# A minibinder at the edge of a leucine-rich repeat domain

The target was a leucine-rich repeat domain-containing protein from Okeania, possibly just one domain of it, and the starting design was a 76-residue minibinder. All structures here, and every gain, loss or tie, came from computation rather than measurement.

Target sequence: MNFPKTNQQNQIPRRFRERIQVAKDKKLKELNLSNVSLSRDDEILTEIPTEVWKLEQLEVLNLRNNQLTNISESISKLTNLTRLYLGGNQLTTIPDSISKLRNLTGLDLSDNQLKNIPESISKLINLTGLYLGGNQLTNIPESITQLTNLIRLDLSDNQLTTIPDTNLRN

Starting binder: MRVRRFESASGEYTLEIEESEDGKRATLRLYRNGKLILEISAPRSSSGPPAEIIAMAIAMEIRFGKKPVPFRRVEE

Predicted structure:
């Protein structure tokens, strides 16, 4: 464990603090807190800044390529989200409260460390795109077939050992 | 890269199954009257079902439920 400074906090990169403030001031519907792969000086998020949970008007939240290990239950406050990008993080679980985001049409969970997906994912009936590629899934919820609006489902680069409708629950 | 093509008896539905270059995934594309309506990419594991079987099972359930539409392979 490193102690590079005596008052180390989970510092929010200046560019992200500015974007959050602008989104707050102007009631923006989209917020981009993703990292670009070419920036070597960018600070990376290990948690979603708490001010984000106050932006209930958001329709698009992009958190790609950070170091998030979990998602706060407060995600459920963002009920207007239609697209949520969480690809390229270190997520091991997804909270059931994500199922409260009933307006989602796109959910990107690619390139994380997920071993399972909660059955409540089927409550996101408006999903047209669900991206789960590059995880550690051995099974997917049987209820995923209830997502009858899906146009794209990516399960590539996982370790699936069963067919979804074979009663082989984890 | 290898693509297998299938069609329903009526010709209303066609589907393609494409295997990746490394053989570790398969992508199913289902079309209705030429328009893409579902794309599923599935992984191949050494101990699990073939990737195309996973993708087919999900696709048939999502679009046709428990009354699947039969498909026949189109000869190349």
């Amino acid at each position: 464990m490193n102690f590079p400074k005596t008052n180390q906090q989970n510092q929010i990169p200046r560019r992200f603090r500015e974007r959050i403030q602008v989104a707050k001031d102007k009631k923006l519907k989209e917020l981009n807190l993703s990292n670009v792969s070419l920036s070597r000086d960018d600070e990376i998020l290990t948690e979603i800044p708490t001010e984000v949970w106050k932006l209930e008007q958001l329709e698009v939240l992009n958190l790609r390529n950070n170091q998030l290990t979990n998602i706060s239950e407060s995600i459920s406050k963002l009920t207007n989200l239609t697209r949520l990008y969480l690809g390229g993080n270190q997520l091991t679980t997804i909270p059931d409260s994500i199922s409260k985001l009933r307006n989602l049409t796109g959910l990107d969970l690619s390139d994380n460390q997920l071993k399972n997906i909660p059955e409540s994912i089927s409550k996101l009936i408006n999903l047209t795109g669900l991206y789960l590629g590059g995880n550690q899934l051995t099974n997917i919820p049987e209820s995923i077939t209830q997502l009858t609006n899906l146009i794209r489902l990516d399960l590539s680069d996982n370790q699936l050992t069963t067919i979804p409708d074979t009663n082989l629950r984890n | 890269m290898r693509v297998r093509r299938f069609e329903s008896a009526s010709g209303e539905y066609t589907l393609e199954i494409e295997e990746s270059e490394d053989g570790k995934r398969a992508t199913l594309r289902l079309y209705r009257n030429g328009k893409l309506i579902l794309e599923i990419s599935a992984p191949r594991s050494s101990s699990g079902p073939p990737a195309e079987i996973i993708a087919m099972a999900i696709a048939m359930e999502i679009r046709f439920g428990k009354k699947p539409v039969p498909f026949r392979r189109v000869e190349e």

The binder's fourth strand lay alongside a target strand, with Glu39 and Ser41 making backbone hydrogen bonds to the target's Ile151, Leu153 and Leu155. The following binder loop ran past target residues 159 to 163, and the binder's helix rested against the target's Thr145, Leu153, Leu160 and Pro164. Below, residues numbered up to 76 belong to the binder and higher numbers to the target.

A script chose the edits, and each trial was built on and compared with the best design so far, called the working design.

## The paired strand and its neighbours

The first trial changed Ile40 to Thr, Ala42 to Ser and Ser45 to Trp. Ile40 had packed on the target's Leu153, while Ala42 grazed Leu155 and Ser156, and Ser45 grazed Gln159 and Leu160. The result was a large predicted loss, and the binder could not be placed reliably. A more polar strand may have suited the target's leucines poorly, though the bulky tryptophan could also have been responsible.

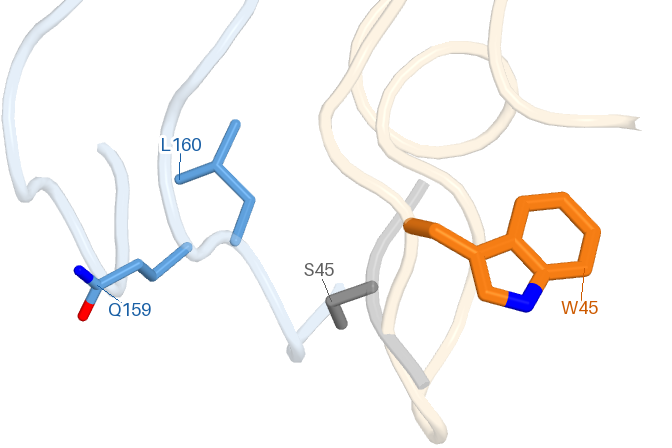
Ser45 to Trp near Gln159 and Leu160, with the old side chain gray, the new one orange and target residues blue, as in all close-ups. Only one of the repeated predictions is pictured each time, with dashes for its possible hydrogen bonds; the description keeps to bonds found in a majority of the models.

Next came Pro43 to Tyr, Ile58 to Thr and Glu61 to Ser. The proline had touched the target's Leu155, Ser156, Asn158 and Leu160, the isoleucine Leu153 and Pro164, and the glutamate Thr145. Predicted affinity was far lower. Tyr43 lay against Ser156 and Asp157, Ser61 stayed on Thr145, and Thr58 only skimmed its hydrophobic surroundings, where a small polar residue was plausibly a poor fit.

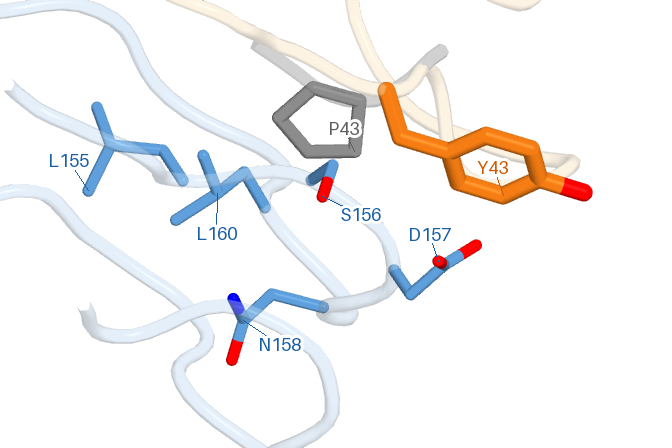
Pro43 to Tyr, with target residues Leu155 to Asn158 and Leu160.

Trial 3 changed Ser41 to Arg, Ala42 to Val and Arg63 to Tyr. Ser41 had sat against the target's Asp154, Ala42 had made little contact, and Arg63 had hydrogen-bonded to the backbone of Thr148 and Leu150. Predicted binding was sharply reduced. Arg41 kept the strand pairing but formed no salt bridge with Asp154, Val42 packed on Leu155, and Tyr63 had no stable partner. Packing also thinned at Pro49 and Ile58, suggesting a wider disturbance.

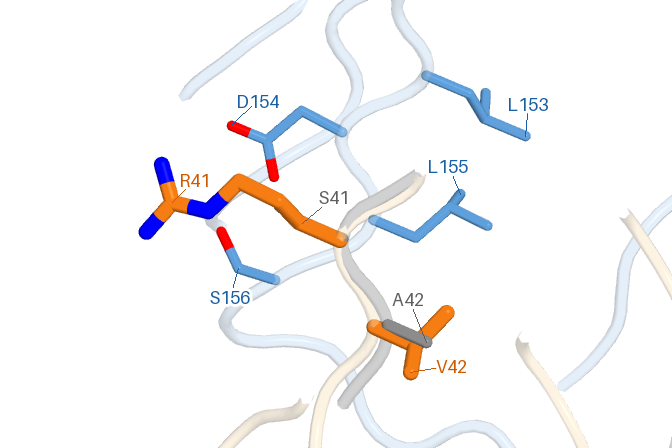
Ser41 to Arg and Ala42 to Val, beside target residues Leu153 to Ser156.

Trial 4 combined Glu39 to Gln, Pro43 to Met and Glu61 to Gln. Glu39 had formed a salt bridge with the target's Arg152, Pro43 had lain across the Leu155 to Leu160 loop, and Glu61 had sat near the like-charged Asp165. This variant was a poorer predicted binder. Met43 touched Ser156 and Asp157, and Gln39 kept its backbone bonds without the charge pairing, a cost that may have outweighed any relief at position 61.

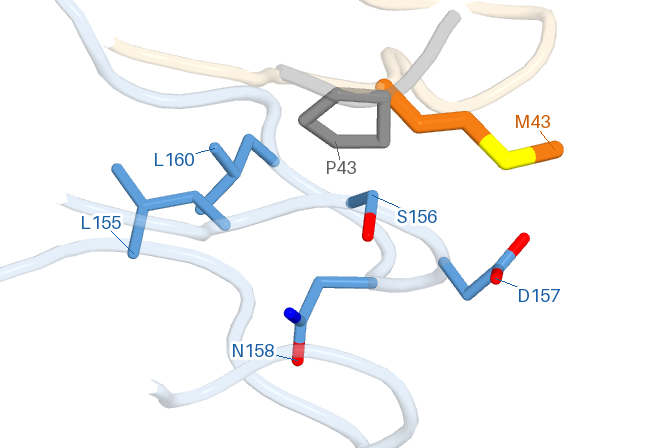
Pro43 to Met, with the target's Leu155 to Asn158 and Leu160.

## Along the loop and into the helix

Trial 5 paired Pro43 to Ile with Gly48 to Arg. Pro43 still had its contacts from Leu155 to Leu160, and Gly48 had just brushed the target's Leu160 and Thr161. A large predicted loss followed. Ile43 met Ser156 and Asp157, Arg48 hardly reached Thr161, and Pro49 slipped off Thr162. Glycine allows backbone shapes that other residues resist, so the loop may have been strained.

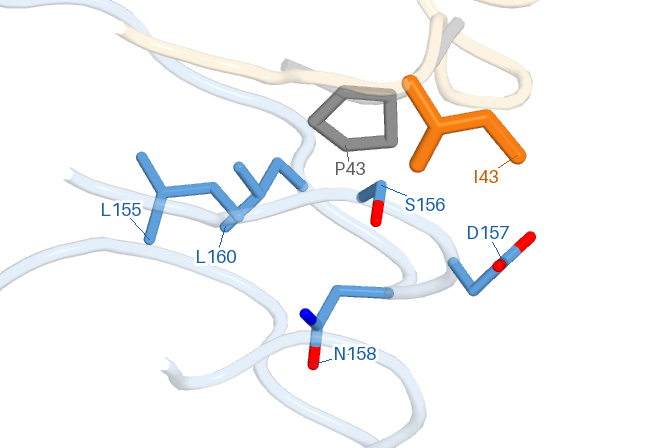
Pro43 to Ile, among the target's Leu155, Ser156, Asp157, Asn158 and Leu160.

In trial 6, the edits were Pro49 to His and Ile54 to Tyr. Pro49 had covered the target's Thr161 to Ile163, and Ile54 had rested on Leu160. Predicted affinity was lower. Tyr54 spread onto Thr162, Ile163 and Pro164, while His49 retained only Ile163. The wider reach may not have made up for losing the proline's fit and rigidity.

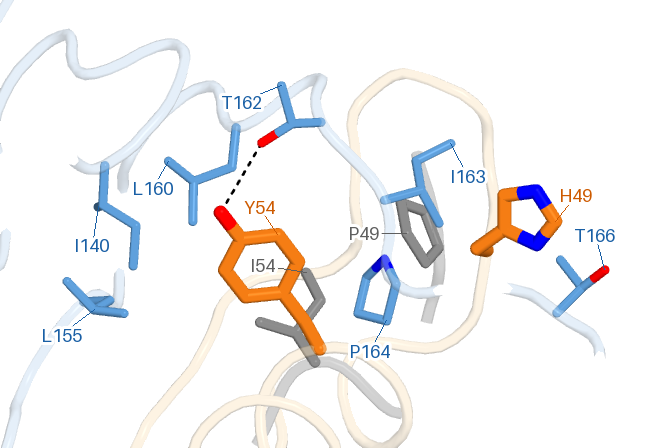
Ile54 to Tyr and Pro49 to His, near target residues including Leu160, Thr162, Ile163 and Pro164.

## The two ends of the interface

Trial 7 changed Ser41 to Phe, beside the target's Asp154, and Arg63 to Leu, where the arginine had bonded to Thr148 and Leu150. It was a much poorer predicted binder. Phe41 maintained the pairing and added a backbone bond to Ser156, but Leu63 made no lasting contact. As in trial 3, a bulky residue at 41 came with the removal of Arg63, so their effects could not be separated.

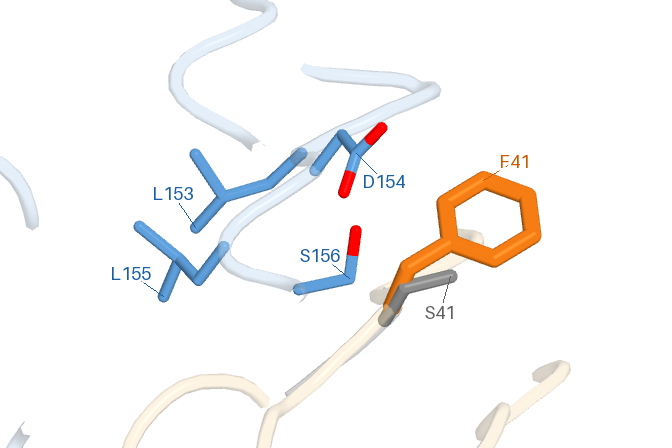
Ser41 to Phe, alongside the target's Leu153 to Ser156.

Trial 8 changed Pro43 to Thr and Glu61 to Arg. The proline had packed on the target loop around Ser156, and the glutamate on Thr145, close to Asp165. Predicted binding improved, and both edits entered the working design. Thr43 hydrogen-bonded to the backbone of Asp157, and Arg61 formed a salt bridge with Glu142. Both plausibly helped: threonine supplied a bond that Tyr, Met and Ile had not made, and arginine replaced repulsion with attraction on an acidic patch.

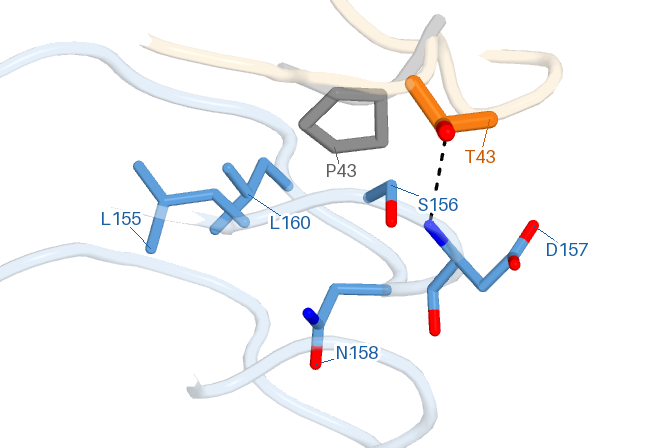
Pro43 to Thr, with the target's Leu155 to Asn158 and Leu160.

Trial 9 brought Leu38 to Tyr, Ser41 to Thr and Ile62 to Phe. These had touched the target's Leu150 and Ile151, Asp154, and Thr145, respectively. Predicted affinity fell steeply. Tyr38 kept the same partners, Thr41 lost Asp154, and Phe62 extended to Ile144, Leu147, Leu150 and Leu153. The contacts offered no clear explanation, although two new rings near Leu150 may have crowded each other.

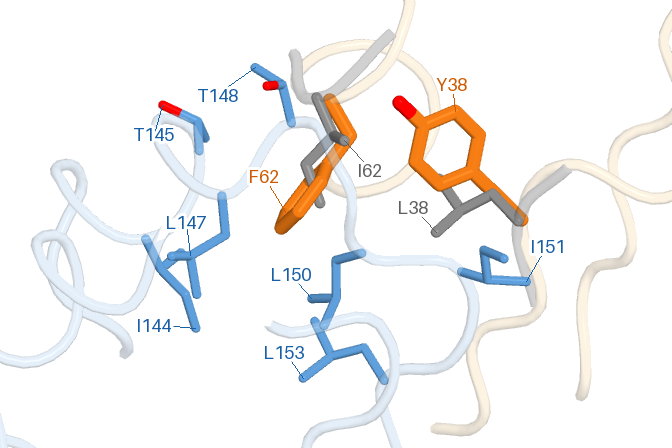
Ile62 to Phe and Leu38 to Tyr, near target residues including Ile144, Thr145, Leu150 and Ile151.

Trial 10 changed Ile54 to Ala and Arg61 to Tyr. Ile54 had been packing on the target's Leu160 and Ile163, and Arg61 pairing with Glu142. Predicted binding was reduced. Ala54 fell out of contact, and Leu38 left Leu150 and Ile151. Tyr61 reached Pro164 and bonded to the backbone of Glu142, probably too little to replace both a salt bridge and a hydrophobic anchor.

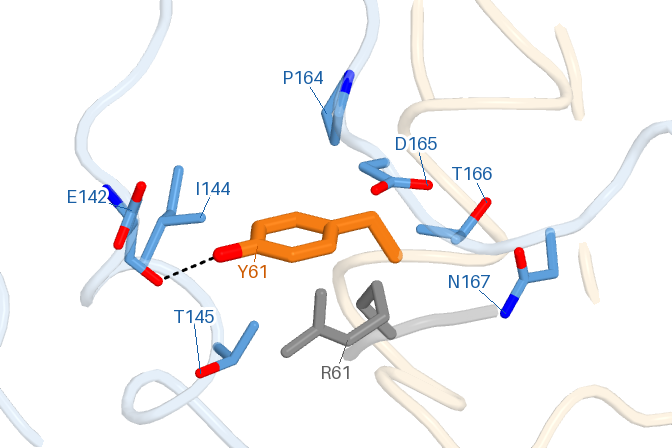
Arg61 to Tyr, near target residues including Glu142, Thr145 and Pro164.

## The loop and the start of the strand

Trial 11 tested Ser45 to Ala with Arg63 to Ile. In the working design, Ser45 touched the target's Gln159 and bonded to the backbone of Leu160, while Arg63 bonded to Thr148 and Leu150. Predicted binding was essentially unchanged, and the edits were not kept. Ala45 stayed on Gln159, but the hydrogen bonds at both positions disappeared. They seemed dispensable, which shifted suspicion for trials 3 and 7 toward position 41.

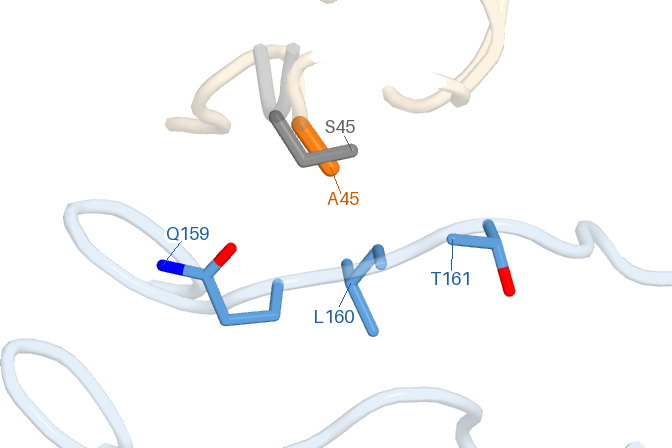
Ser45 to Ala, beside the target's Gln159, Leu160 and Thr161.

Trial 12 changed Ile37 to Ser, which replaced a light contact with the target's Leu150 and Ile151, and Ser45 to Arg, next to Gln159 and Leu160. The outcome was a predicted loss. Ser37 remained peripheral, and Arg45 reached Thr161 but lacked the Leu160 bond. Alanine had managed without that bond, so arginine's bulk or a less stable strand seemed likelier causes.

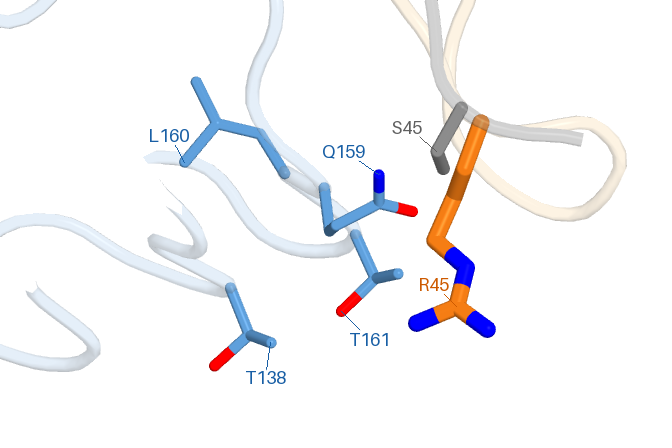
Ser45 to Arg, with the target's Thr138 and Gln159 to Thr161.

Trial 13 made Leu38 to Arg, Glu39 to Pro and Ala57 to Gly. Leu38 had packed on the target's Leu150 and Ile151, Glu39 had paired with Ile151 to Leu153, and Ala57 had touched Ile163. Predicted affinity was far lower, with no dependable bound arrangement. Proline lacks the amide hydrogen needed for strand pairing, arginine put charge on a greasy patch, and glycine tends to loosen helices, so any could have contributed.

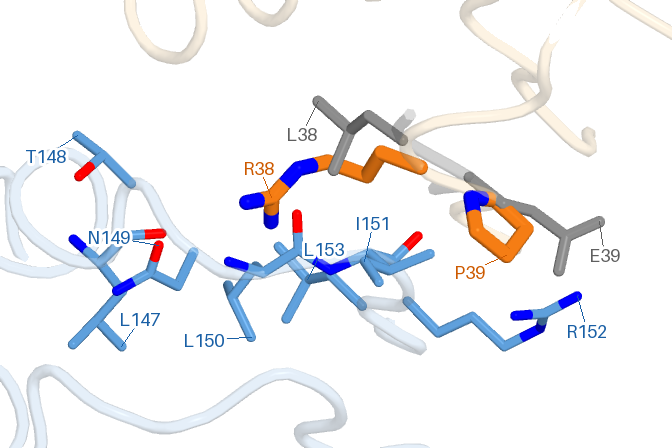
Glu39 to Pro and Leu38 to Arg, overlaid on the working design's pose beside the target's Leu147 to Leu153.

## The helix face and its surroundings

Trial 14 changed Phe6 to Tyr, Ile53 to Leu and Ile58 to Phe. Neither Phe6 nor Ile53 had held a steady target contact, and Ile58 now packed only on Pro164. This produced a predicted gain, and all three edits were carried forward. Phe58 settled among the target's Ile140, Ile144, Thr145, Leu153, Leu155 and Pro164, Leu53 met Ile163, and Tyr6 stayed off the interface. Filling that hydrophobic pocket was the likeliest reason, although the phenylalanine was not tested alone.

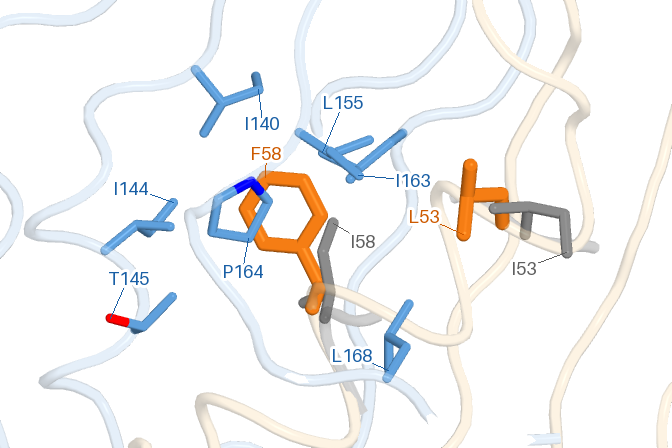
Ile58 to Phe and Ile53 to Leu, among target residues including Ile140, Ile144, Leu155, Ile163 and Pro164.

Trial 15 combined Glu39 to Gln, Gly48 to Ala and Arg61 to Gln. Glu39 and Arg61 had formed salt bridges with the target's Arg152 and Glu142, and Arg61 had also bonded to the backbone of Asp165. Gly48 had skimmed Leu160 and Thr161. Predicted binding was greatly reduced. Ala48 remained marginal, both bridges and the Asp165 bond vanished, and Phe58 lost Thr145 and Leu153. The charge pairs may have helped keep the binder seated.

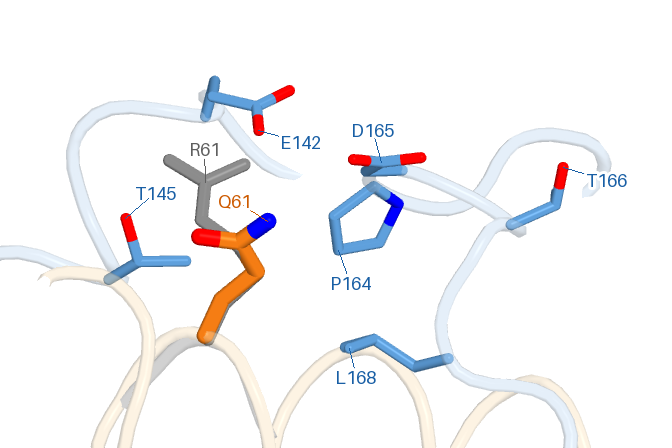
Arg61 to Gln, near target residues including Glu142, Thr145, Pro164 and Asp165.

In trial 16, the edits were Met56 to Phe, Ala57 to Val and Met60 to Thr. Met56 had packed on the target's Leu168, Met60 had grazed it, and Ala57 had touched Ile163 and Pro164. Predicted affinity held about level, so the working design stayed. Phe56 and Thr60 lost touch with the target while Val57 picked up Leu168, perhaps an even exchange.

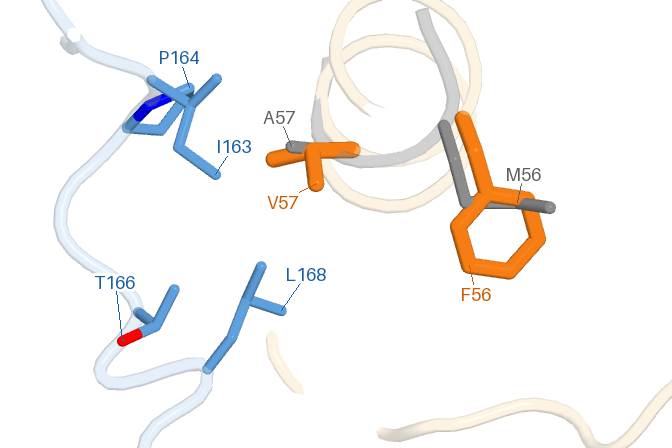
Ala57 to Val and Met56 to Phe, with the target's Ile163, Pro164, Thr166 and Leu168.

Trial 17 repeated Met56 to Phe and Ala57 to Val, where the old residues touched Leu168, Ile163 and Pro164, and added Ser45 to Ala beside Gln159 and Leu160. Again there was no real predicted change, and nothing was adopted. Ala45 kept only Gln159, Val57 only Pro164, and Phe56 had no partner, suggesting that the Leu168 contact mattered little.

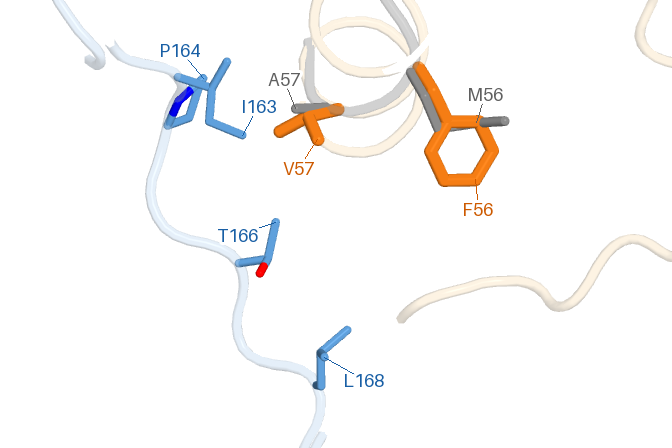
Ala57 to Val and Met56 to Phe, near the target's Ile163, Pro164, Thr166 and Leu168.

Trial 18 changed Pro49 to Gln, Phe58 to Ile and Met60 to Arg. Pro49 had rested on the target's Thr161 and Ile163, Phe58 had filled the pocket, and Met60 had brushed Leu168. The variant was a poorer predicted binder. Gln49 scarcely reached Thr161, Arg60 found no partner, and Ile58 packed only on Leu155, consistent with the pocket favoring a larger side chain.

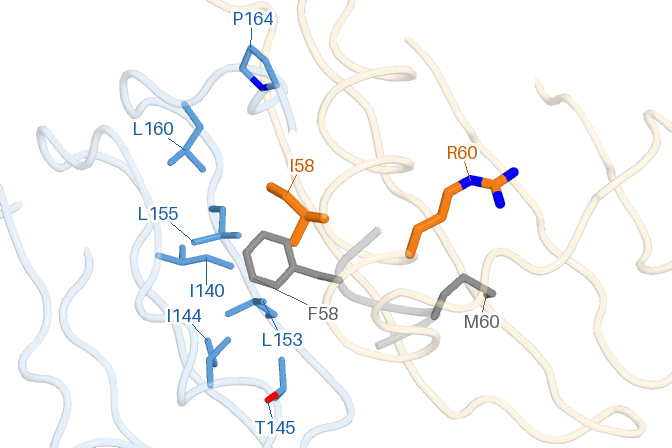
Phe58 to Ile and Met60 to Arg, with target residues including Ile140, Ile144, Leu153, Leu155 and Pro164.

## What this target wants from a binder

The best design overall came from trial 14. It carried Tyr6, Thr43, Leu53, Phe58 and Arg61, had a confidently modelled interface, and was a better predicted binder than the start.

Final binder: MRVRRYESASGEYTLEIEESEDGKRATLRLYRNGKLILEISATRSSSGPPAELIAMAFAMRIRFGKKPVPFRRVEE

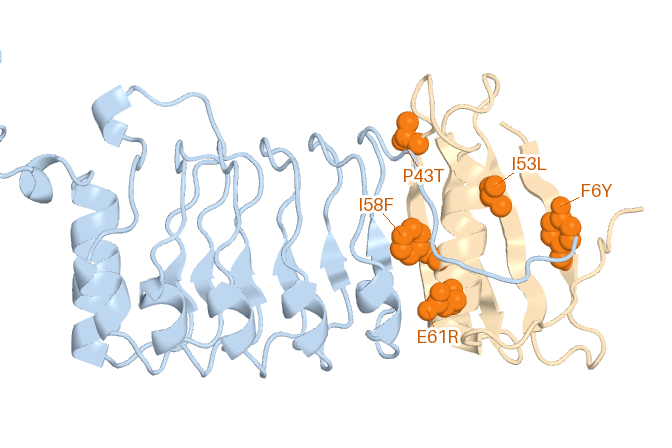
The final complex, with the target pale blue, the binder pale orange and side chains that differ from the start as orange spheres.

The predictions favored an intact strand pairing through binder positions 39 and 41, supported by hydrophobic Leu38 and Ile40. They favored an acid at 39 facing the target's Arg152, serine at 41, and a small hydrogen-bonding residue at 43 near Asp157. On the helix, they favored an aromatic ring at 58 in the pocket lined by Ile140, Ile144, Leu153 and Leu155, aliphatic residues at 53 and 54 against Ile163, and a positive charge at 61 facing Glu142.

Positions 56, 60 and 63 appeared more forgiving, and 57 accepted valine. Since edits always came in groups, the warnings are inferences: the predictions argued against proline in the paired strand, anything larger than serine at 41, bulk at 45, replacing Gly48 or Pro49, and neutralizing either of the salt bridges at 39 and 61.